# Editing a minibinder against a DUF1854 domain-containing protein

The target was a DUF1854 domain-containing protein from Planctomycetota.

Target sequence, possibly a single domain: MDIAAFTFERDNWGRLVLKQGDGQTFVGVEPVRCFPLTDPDKEIALLDPEGKEILTLPDLTLLNPSARQMLEAELAARDFVPVIKRVLSTTNPNPPCQWSVETDRGKTRFQLESEDDVRKLGPTRVMIADSNGIRYTIPDISQLDAHSFRIVQGLV

Starting minibinder: PLLSPEEFLKLVKNPDNPAYAARNLYFYDQEIDGTEDPELKKKMKKTFNQMIDLAIEIEEEYRQ

Structure prediction before any mutation:
């Protein structure tokens, strides 16, 4: 199986089509992250229209660049936890406080009740729960601008 | 919402493939997005976030 030879296309009906290097074709492929919360770039399952596994990719980096870009776009459209890009302001350095943030889904404001609602899920990955229970993720705090990093680092 | 948090947890904890848990989270998120009643939507978001906490634990167990 040569993963670098895989291609993904959309057919005229909008269905995702996987073509393998040997010519085998799968129509209606559904890509799914096996670990969307803790390690979203590892173990990407490719399911058929009935939800059965065709195969699981260990890592997206095994794909050629154009296939990787297409699959990343499909996966991103299905992500269900908003990504904080930037912390614009806070009403207090420590909770309880209000955060104003820029996310991949737009700007929003939320109440943060406790430092315990800011949770490290890995060396640089953080998840934040607002007072209504809505979750936000920061995939890598080291990639934040300096202002945002100082705010988040002070709470983890 | 058709499933209680407990019922949804059962779907998450017993997959032949961990992708089924992730897939069910995605589907429930879509149900929330399509819900117009603000009070029901709020309750569904609460349920969803309980499921996220459980799913994190399951992901960590799978990855060990």
């Amino acid at each position: 199986m040569d993963i670098a030879a895989f291609t993904f296309e959309r057919d005229n009906w909008g269905r995702l089509v996987l073509k393998q290097g040997d010519g085998q074709t799968f129509v209606g492929v559904e890509p799914v992250r096996c670990f969307p919360l803790t390690d979203p770039d590892k173990e990407i399952a490719l399911l058929d229209p009935e939800g059965k596994e065709i195969l699981t990719l260990p890592d997206l980096t095994l794909l050629n660049p154009s296939a990787r870009q297409m699959l990343e776009a499909e996966l991103a459209a299905r992500d269900f936890v908003p990504v904080i890009k930037r912390v614009l302001s806070t009403t207090n350095p420590n909770p309880p406080c209000q955060w104003s943030v820029e996310t991949d889904r737009g700007k929003t404001r939320f109440q943060l009740e406790s430092e315990d609602d800011v949770r490290k899920l890995g060396p640089t990955r953080v998840m934040i729960a607002d007072s209504n229970g809505i979750r936000y993720t920061i995939p890598d705090i080291s990639q934040l601008d300096a202002h945002s990093f100082r705010i988040v680092q002070g709470l983890v | 919402p058709l499933l209680s948090p407990e019922e949804f947890l059962k779907l998450v904890k017993n997959p032949d493939n961990p992708a089924y848990a992730a897939r069910n989270l995605y589907f429930y998120d879509q149900e929330i997005d399509g819900t117009e009643d603000p009070e029901l939507k709020k309750k569904m978001k609460k349920t969803f976030n309980q499921m996220i906490d459980l799913a994190i634990e399951i992901e960590e167990e799978y990855r060990q």

All structures and effects on binding described here were predicted by computation, and none was measured.

## Round 1: Y20E/L25V/N49R

Swapped into the starting design, Y20E/L25V/N49R severely impaired predicted binding. On binder helix 2, E20 lost the tyrosine's hydrogen bond to the backbone of target G51, and the shorter V25 no longer rested on target F80. On helix 3, N49 had hydrogen-bonded to target G133 and R135, whereas R49 only grazed target D117. Any of these losses could have contributed, and the starting design remained the current lead.

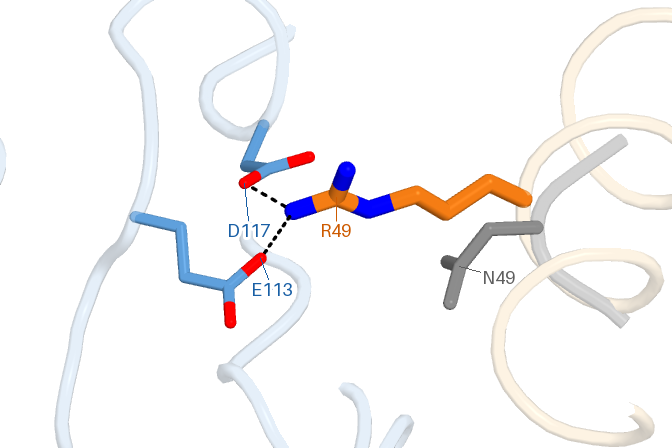
N49R near target E113 and D117, with the old binder laid onto the new pose (old side chain gray, new one orange, target residues blue). In every panel, a dashed line is a polar contact in that particular model; the text goes by what most predictions agree on, which may be fewer bonds.

## Round 2: D29S/K45I

With D29S/K45I included, the binder was predicted to outbind the current lead. S29 on helix 2 lay against target F80 as the aspartate had, and I45 on helix 3, like the lysine, only brushed target I134. The backbone of binder N49 lost its hydrogen bond to target R135. Removing charges beside hydrophobic groups may have helped, but the contacts offered no clear explanation. Both edits were carried forward.

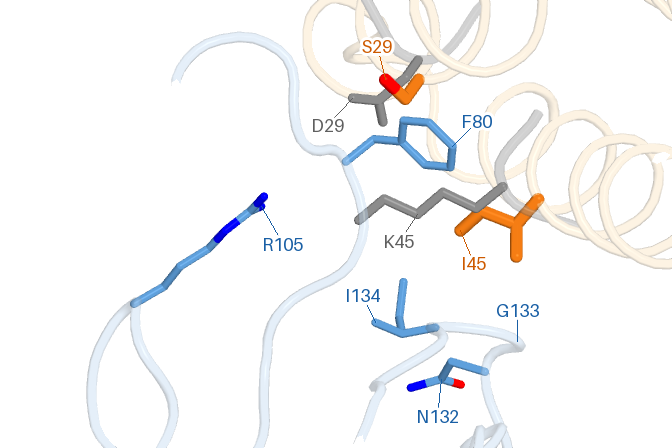
D29S/K45I with target F80, G133 and I134.

## Round 3: Y20H/S29E

The binder bearing Y20H/S29E was modelled to engage the target far less tightly than the current lead. Yet H20 kept the hydrogen bond to target G51, and E29 still touched target F80. The cost may have come from the smaller ring at position 20 or from returning a carboxylate to the nonpolar surface of target F80.

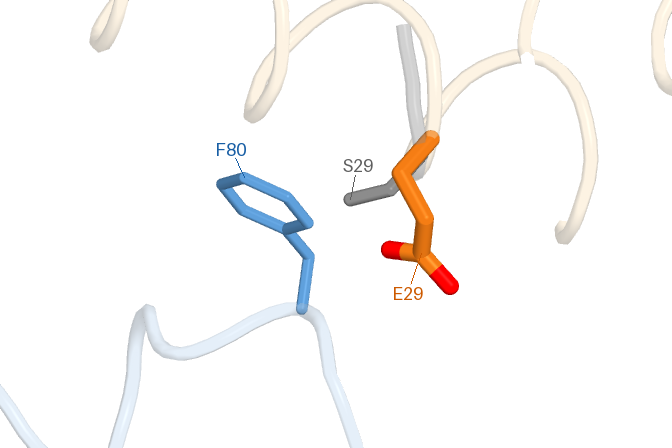
S29E beside target F80.

## Round 4: A19E/Y20Q/A22N

A19E/Y20Q/A22N, when placed in the current lead, shifted predicted binding sharply for the worse. E19 retained alanine's contact with target V32 but brought a negative charge close to target E53, and Q20 lost the bond to target G51. N22 kept alanine's contact with target P36 and added a hydrogen bond to the backbone of target R33. That gain was apparently too small to offset the repulsion and the missing tyrosine.

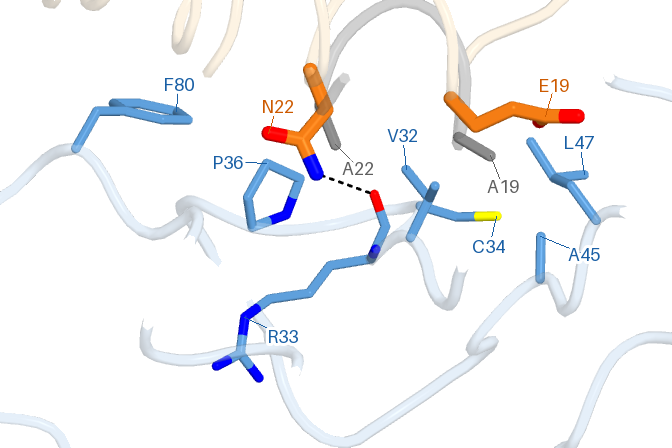
A19E/A22N with target V32, R33 and P36.

## Round 5: I52H/D53E

The I52H/D53E variant's computed grip on the target was far looser than before, and it could not be placed reliably. On helix 3 of the current lead, I52 packed against target L37 and R135, while D53 lightly touched target R119 and R135. A polar imidazole may have suited the leucine poorly, although the longer acid at position 53 could also have been responsible.

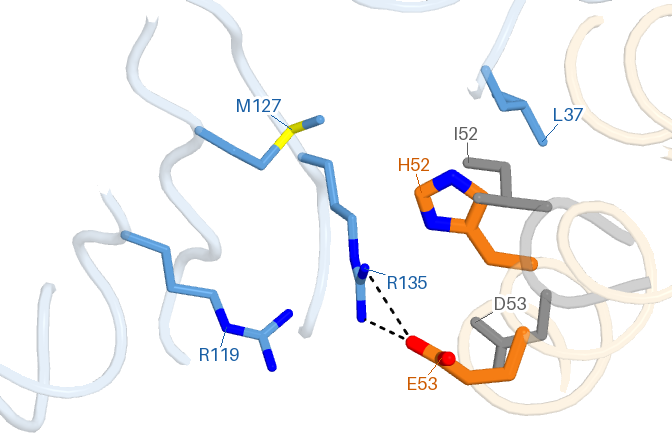
I52H/D53E with target L37, R119 and R135.

## Round 6: A19L/E59M

In the A19L/E59M variant, predicted recognition of the target was much poorer, with no dependable binding mode. Binder A19 had simply touched target V32, but E59 on helix 3 had hydrogen-bonded to the backbone of target L37 and T38 and to the T38 side chain. Methionine cannot reproduce a carboxylate's hold on such a loop, which made E59M the likelier cause, though it was not tested alone.

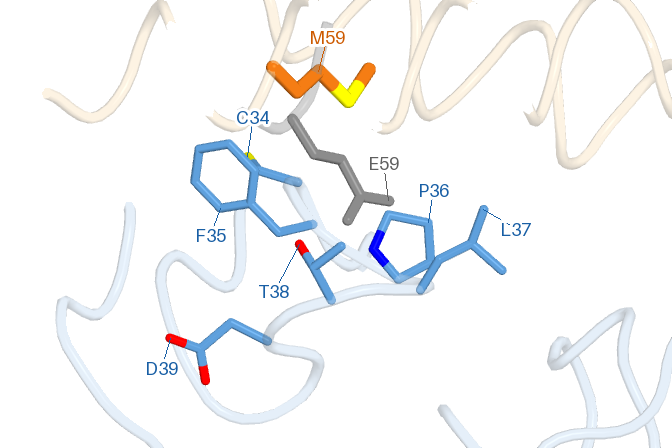
E59M beside the target loop from C34 to D39.

## Round 7: Y26D/I56E

Introduced into the current lead, Y26D/I56E greatly weakened computed binding and left the binder's position uncertain. Y26 on helix 2 had lain against target R78, and I56 on helix 3 against target L37 and L121. The edits probably sacrificed this packing, and a glutamate between leucines would have to shed water without gaining a charged partner.

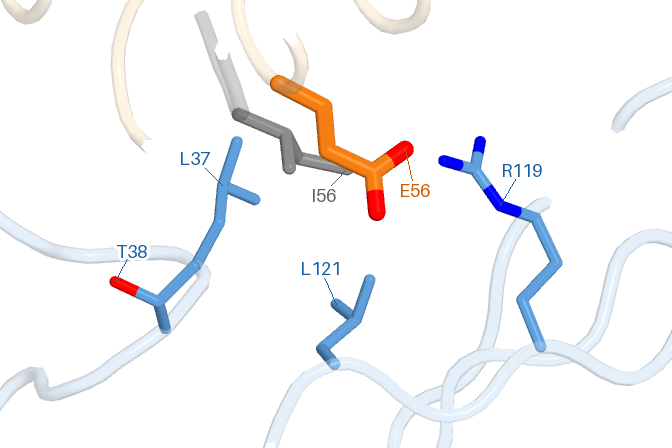
I56E near target L37 and L121, with the variant laid onto the earlier design's pose.

## Round 8: A19L/N49Y

As long as A19L/N49Y was included, the binder was expected to underperform the current lead. L19 extended alanine's contact with target V32 to C34 and A45. Y49 left the asparagine's site on target G133 and R135 for R119 and M127. The pose shifted, and binder S29 gained hydrogen bonds to target F80 and R135 while binder I52 lost its packing on R135. The new contacts apparently did not repay the disturbance of the old ones.

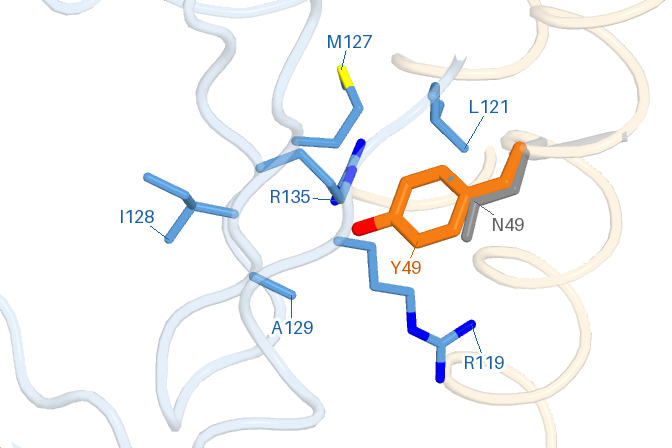
N49Y near target R119, M127 and R135, with the old binder laid onto the new pose.

## Round 9: A19M/D53P/E59M

The binder bearing A19M/D53P/E59M was predicted to engage the target much less tightly than the current lead, and no credible complex emerged. M19 added bulk where alanine had met target V32, and M59 again removed the carboxylate that held target L37 and T38. Proline, which lacks a backbone NH, may also have distorted helix 3.

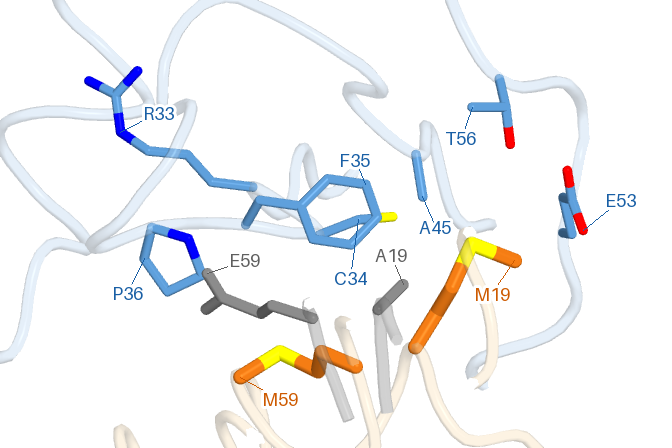
A19M/E59M with target C34, F35, P36 and A45.

## Round 10: A19M/L25Y/D53N

Placed in the current lead, A19M/L25Y/D53N moved modelled binding in a strongly unfavorable direction. The edits enlarged the side chains facing target V32 and F80 and removed a negative charge near target R119 and R135. Crowding and lost attraction were both plausible, but without a reliable pose they could not be distinguished.

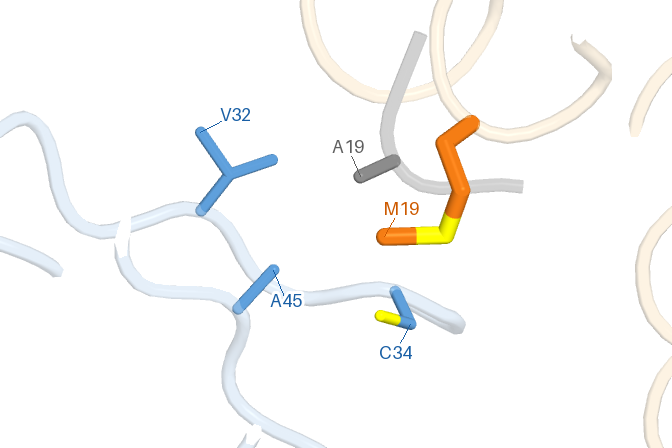
A19M near target V32, C34 and A45, with the variant laid onto the earlier design's pose.

## Round 11: P18I/A19K/F27G

The P18I/A19K/F27G variant's predicted grip was tighter than before. I18 covered target C34 and F35 as proline had, and G27 gave up only a glancing contact with target E30. K19 exchanged alanine's contact with target V32 for packing on A45 and a salt bridge to E53, while binder Y20 gained contact with target L47.

The salt bridge was a plausible source of the gain, since glutamate at this position had met a like charge in round 4. No variant isolated it, however, and all three edits were carried forward.

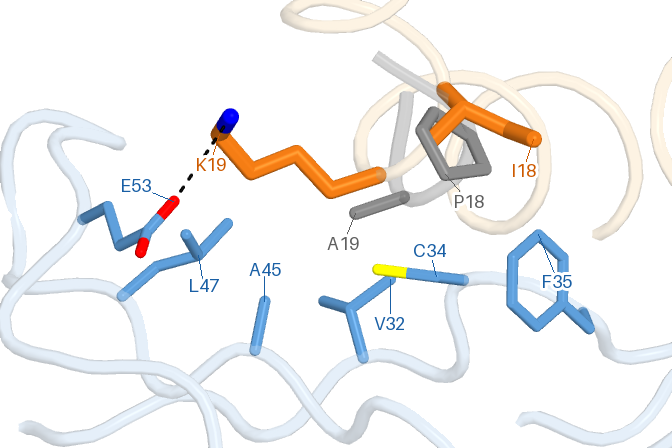
P18I/A19K with target C34, F35, A45 and E53.

## Round 12: Y26W/R63Y

In the Y26W/R63Y variant, computed recognition was poorer than in the current lead. W26 kept the tyrosine's contact with target R78 and also reached F80. At the end of helix 3, Y63 still lay on target F35 but lost arginine's salt bridge to target D39. The extra aromatic contact may have been worth less than that charge pair.

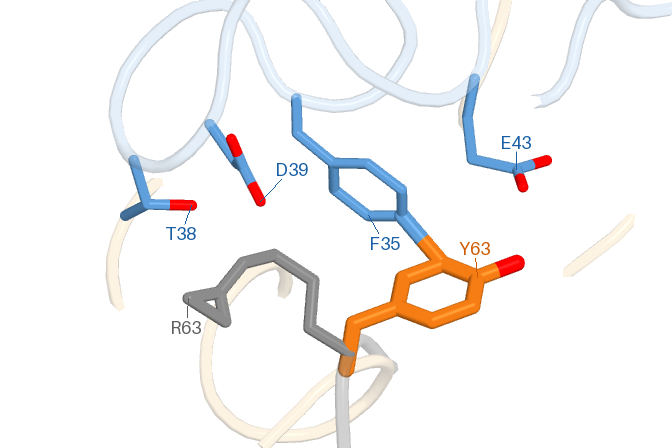
R63Y with target F35, T38 and D39.

## Round 13: I18W/L25F

Swapped into the current lead, I18W/L25F badly impaired predicted binding. F25 met target F80 as leucine had, but W18 only skimmed target C34, where isoleucine had covered both C34 and F35. Binder K19 moved from target A45 and E53 toward C34 and T56, and binder Y20 lost its bond to target G51. The bulky indole may have unsettled this whole end of helix 2.

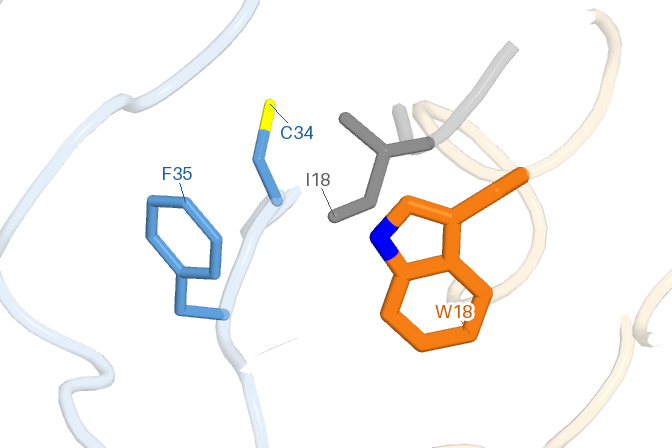
I18W beside target C34 and F35.

## Round 14: A22S/Y26H

With A22S/Y26H included, the binder was expected to track the current lead closely. S22 traded packing on target P36 for a hydrogen bond to the backbone of target R33. H26 preserved the contact with target R78 and bonded to the backbone of A77. These bonds may have merely repaid the cost of taking polar groups out of water, and the edits were not retained.

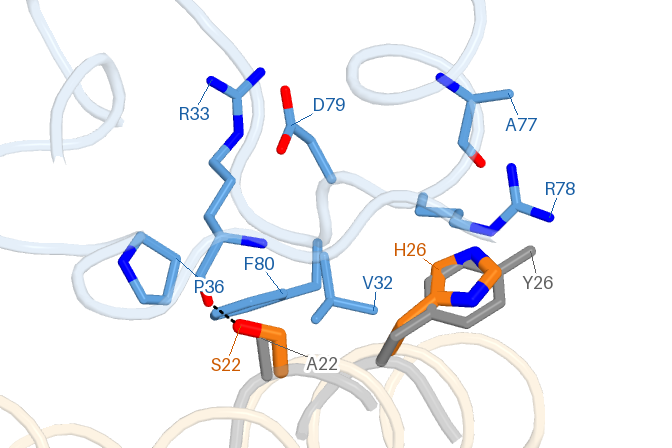
A22S/Y26H with target R33, P36, A77 and R78.

## Round 15: E60K/R63K

The binder bearing E60K/R63K was modelled to engage the target about as tightly as the current lead. K63 preserved arginine's packing on target F35 and salt bridge to D39, adding a hydrogen bond to T38. K60 replaced a marginally involved glutamate and put a positive charge near target R119, which gained a salt bridge to binder E57. These effects may have cancelled, and the current lead stood.

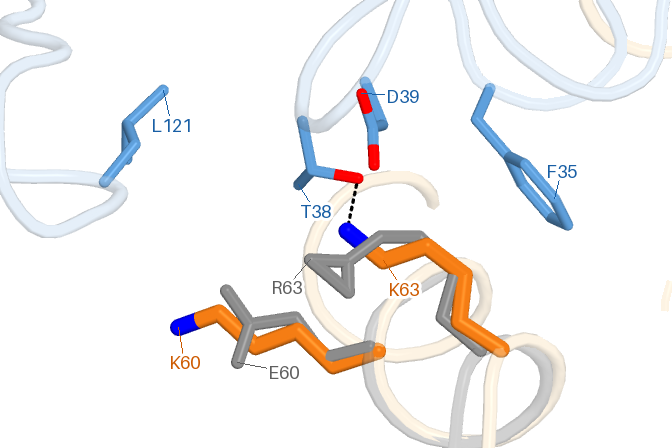
E60K/R63K with target F35, T38, D39 and L121.

## Round 16: Y20R/I56L

Y20R/I56L, when placed in the current lead, shifted predicted binding steeply downward. L56 kept isoleucine's contacts with target L37 and L121, whereas R20 lost both the packing on target L47 and the bond to G51. The contacts thus pointed to the missing tyrosine, although a subtler cost of leucine could not be excluded.

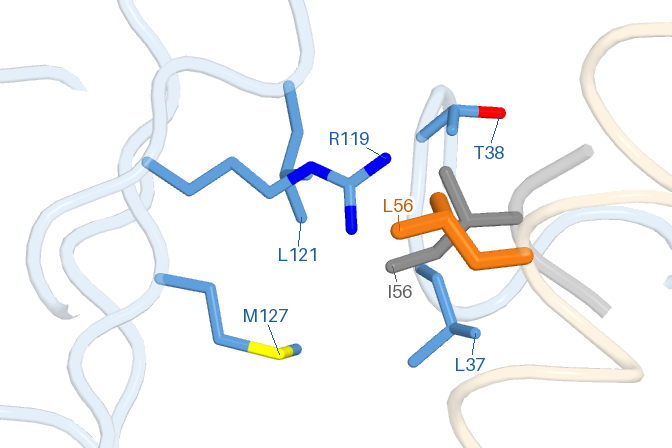
I56L with target L37, L121 and M127.

## Round 17: N49H/E59M/R63M

The N49H/E59M/R63M variant's computed grip was far looser than the current lead's, and its placement was unreliable. The edits replaced polar anchors all along helix 3: N49 had bonded to target G133 and R135, E59 to target L37 and T38, and R63 to target D39. The methionines presumably could not make up for the lost hydrogen bonds and salt bridge.

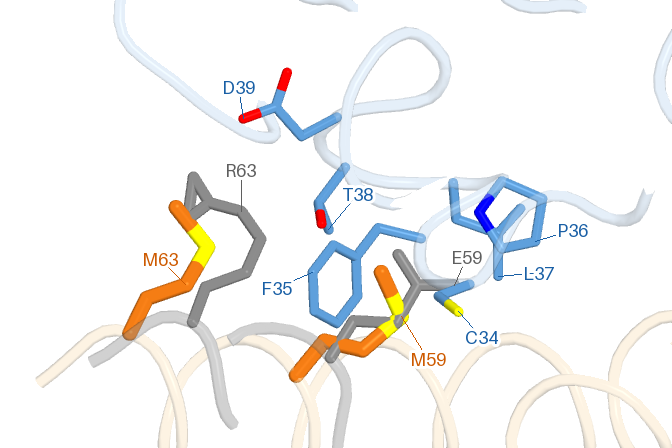
E59M/R63M near target F35, L37, T38 and D39, with the variant laid onto the earlier design's pose.

## The final design and what the target favors

The best design came from round 11 and carried P18I/A19K/F27G/D29S/K45I. It was predicted to bind far better than the starting design, with a confidently modelled interface.

Final sequence: PLLSPEEFLKLVKNPDNIKYAARNLYGYSQEIDGTEDPELKKKMIKTFNQMIDLAIEIEEEYRQ

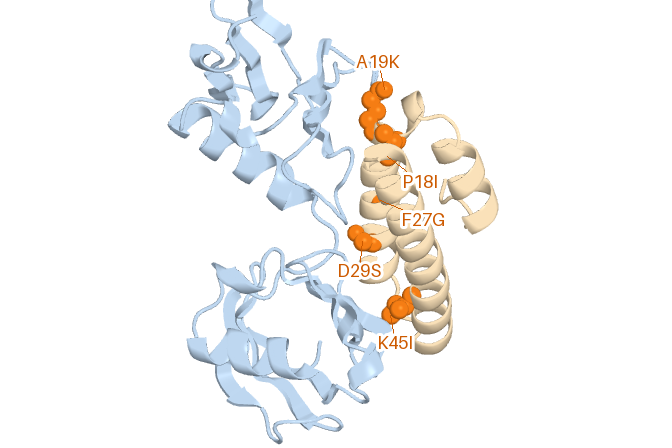
The final complex, with the target pale blue, the binder pale orange and the side chains that differ from the start as orange spheres.

On binder helix 2, the predictions favored a moderately sized hydrophobic residue at 18 against target C34 and F35, lysine at 19 opposite target E53, and tyrosine at 20 to reach target L47 and G51. Binder R23 paired with target E30, binder Y26 lay on target R78, and binder L25 shared target F80 with F48 of helix 3. Uncharged residues at 29 and 45 were favored as a pair, and serine at 22 with histidine at 26 was tolerated.

On helix 3, they favored aliphatic residues at 52 and 56 over target L37, L121 and M127. Around these lay polar anchors: asparagine at 49 for target G133 and R135, aspartate at 53 for target R119 and R135, glutamate at 59 for target L37 and T38, and arginine or lysine at 63 for target D39.

Because edits always came in groups, preferences at single positions remained inferences. With that caution, the predictions argued against replacing binder Y20 or E59, placing acids at 19 or 29, making 52 or 56 polar, and introducing aromatic rings at 18, 25 or 49.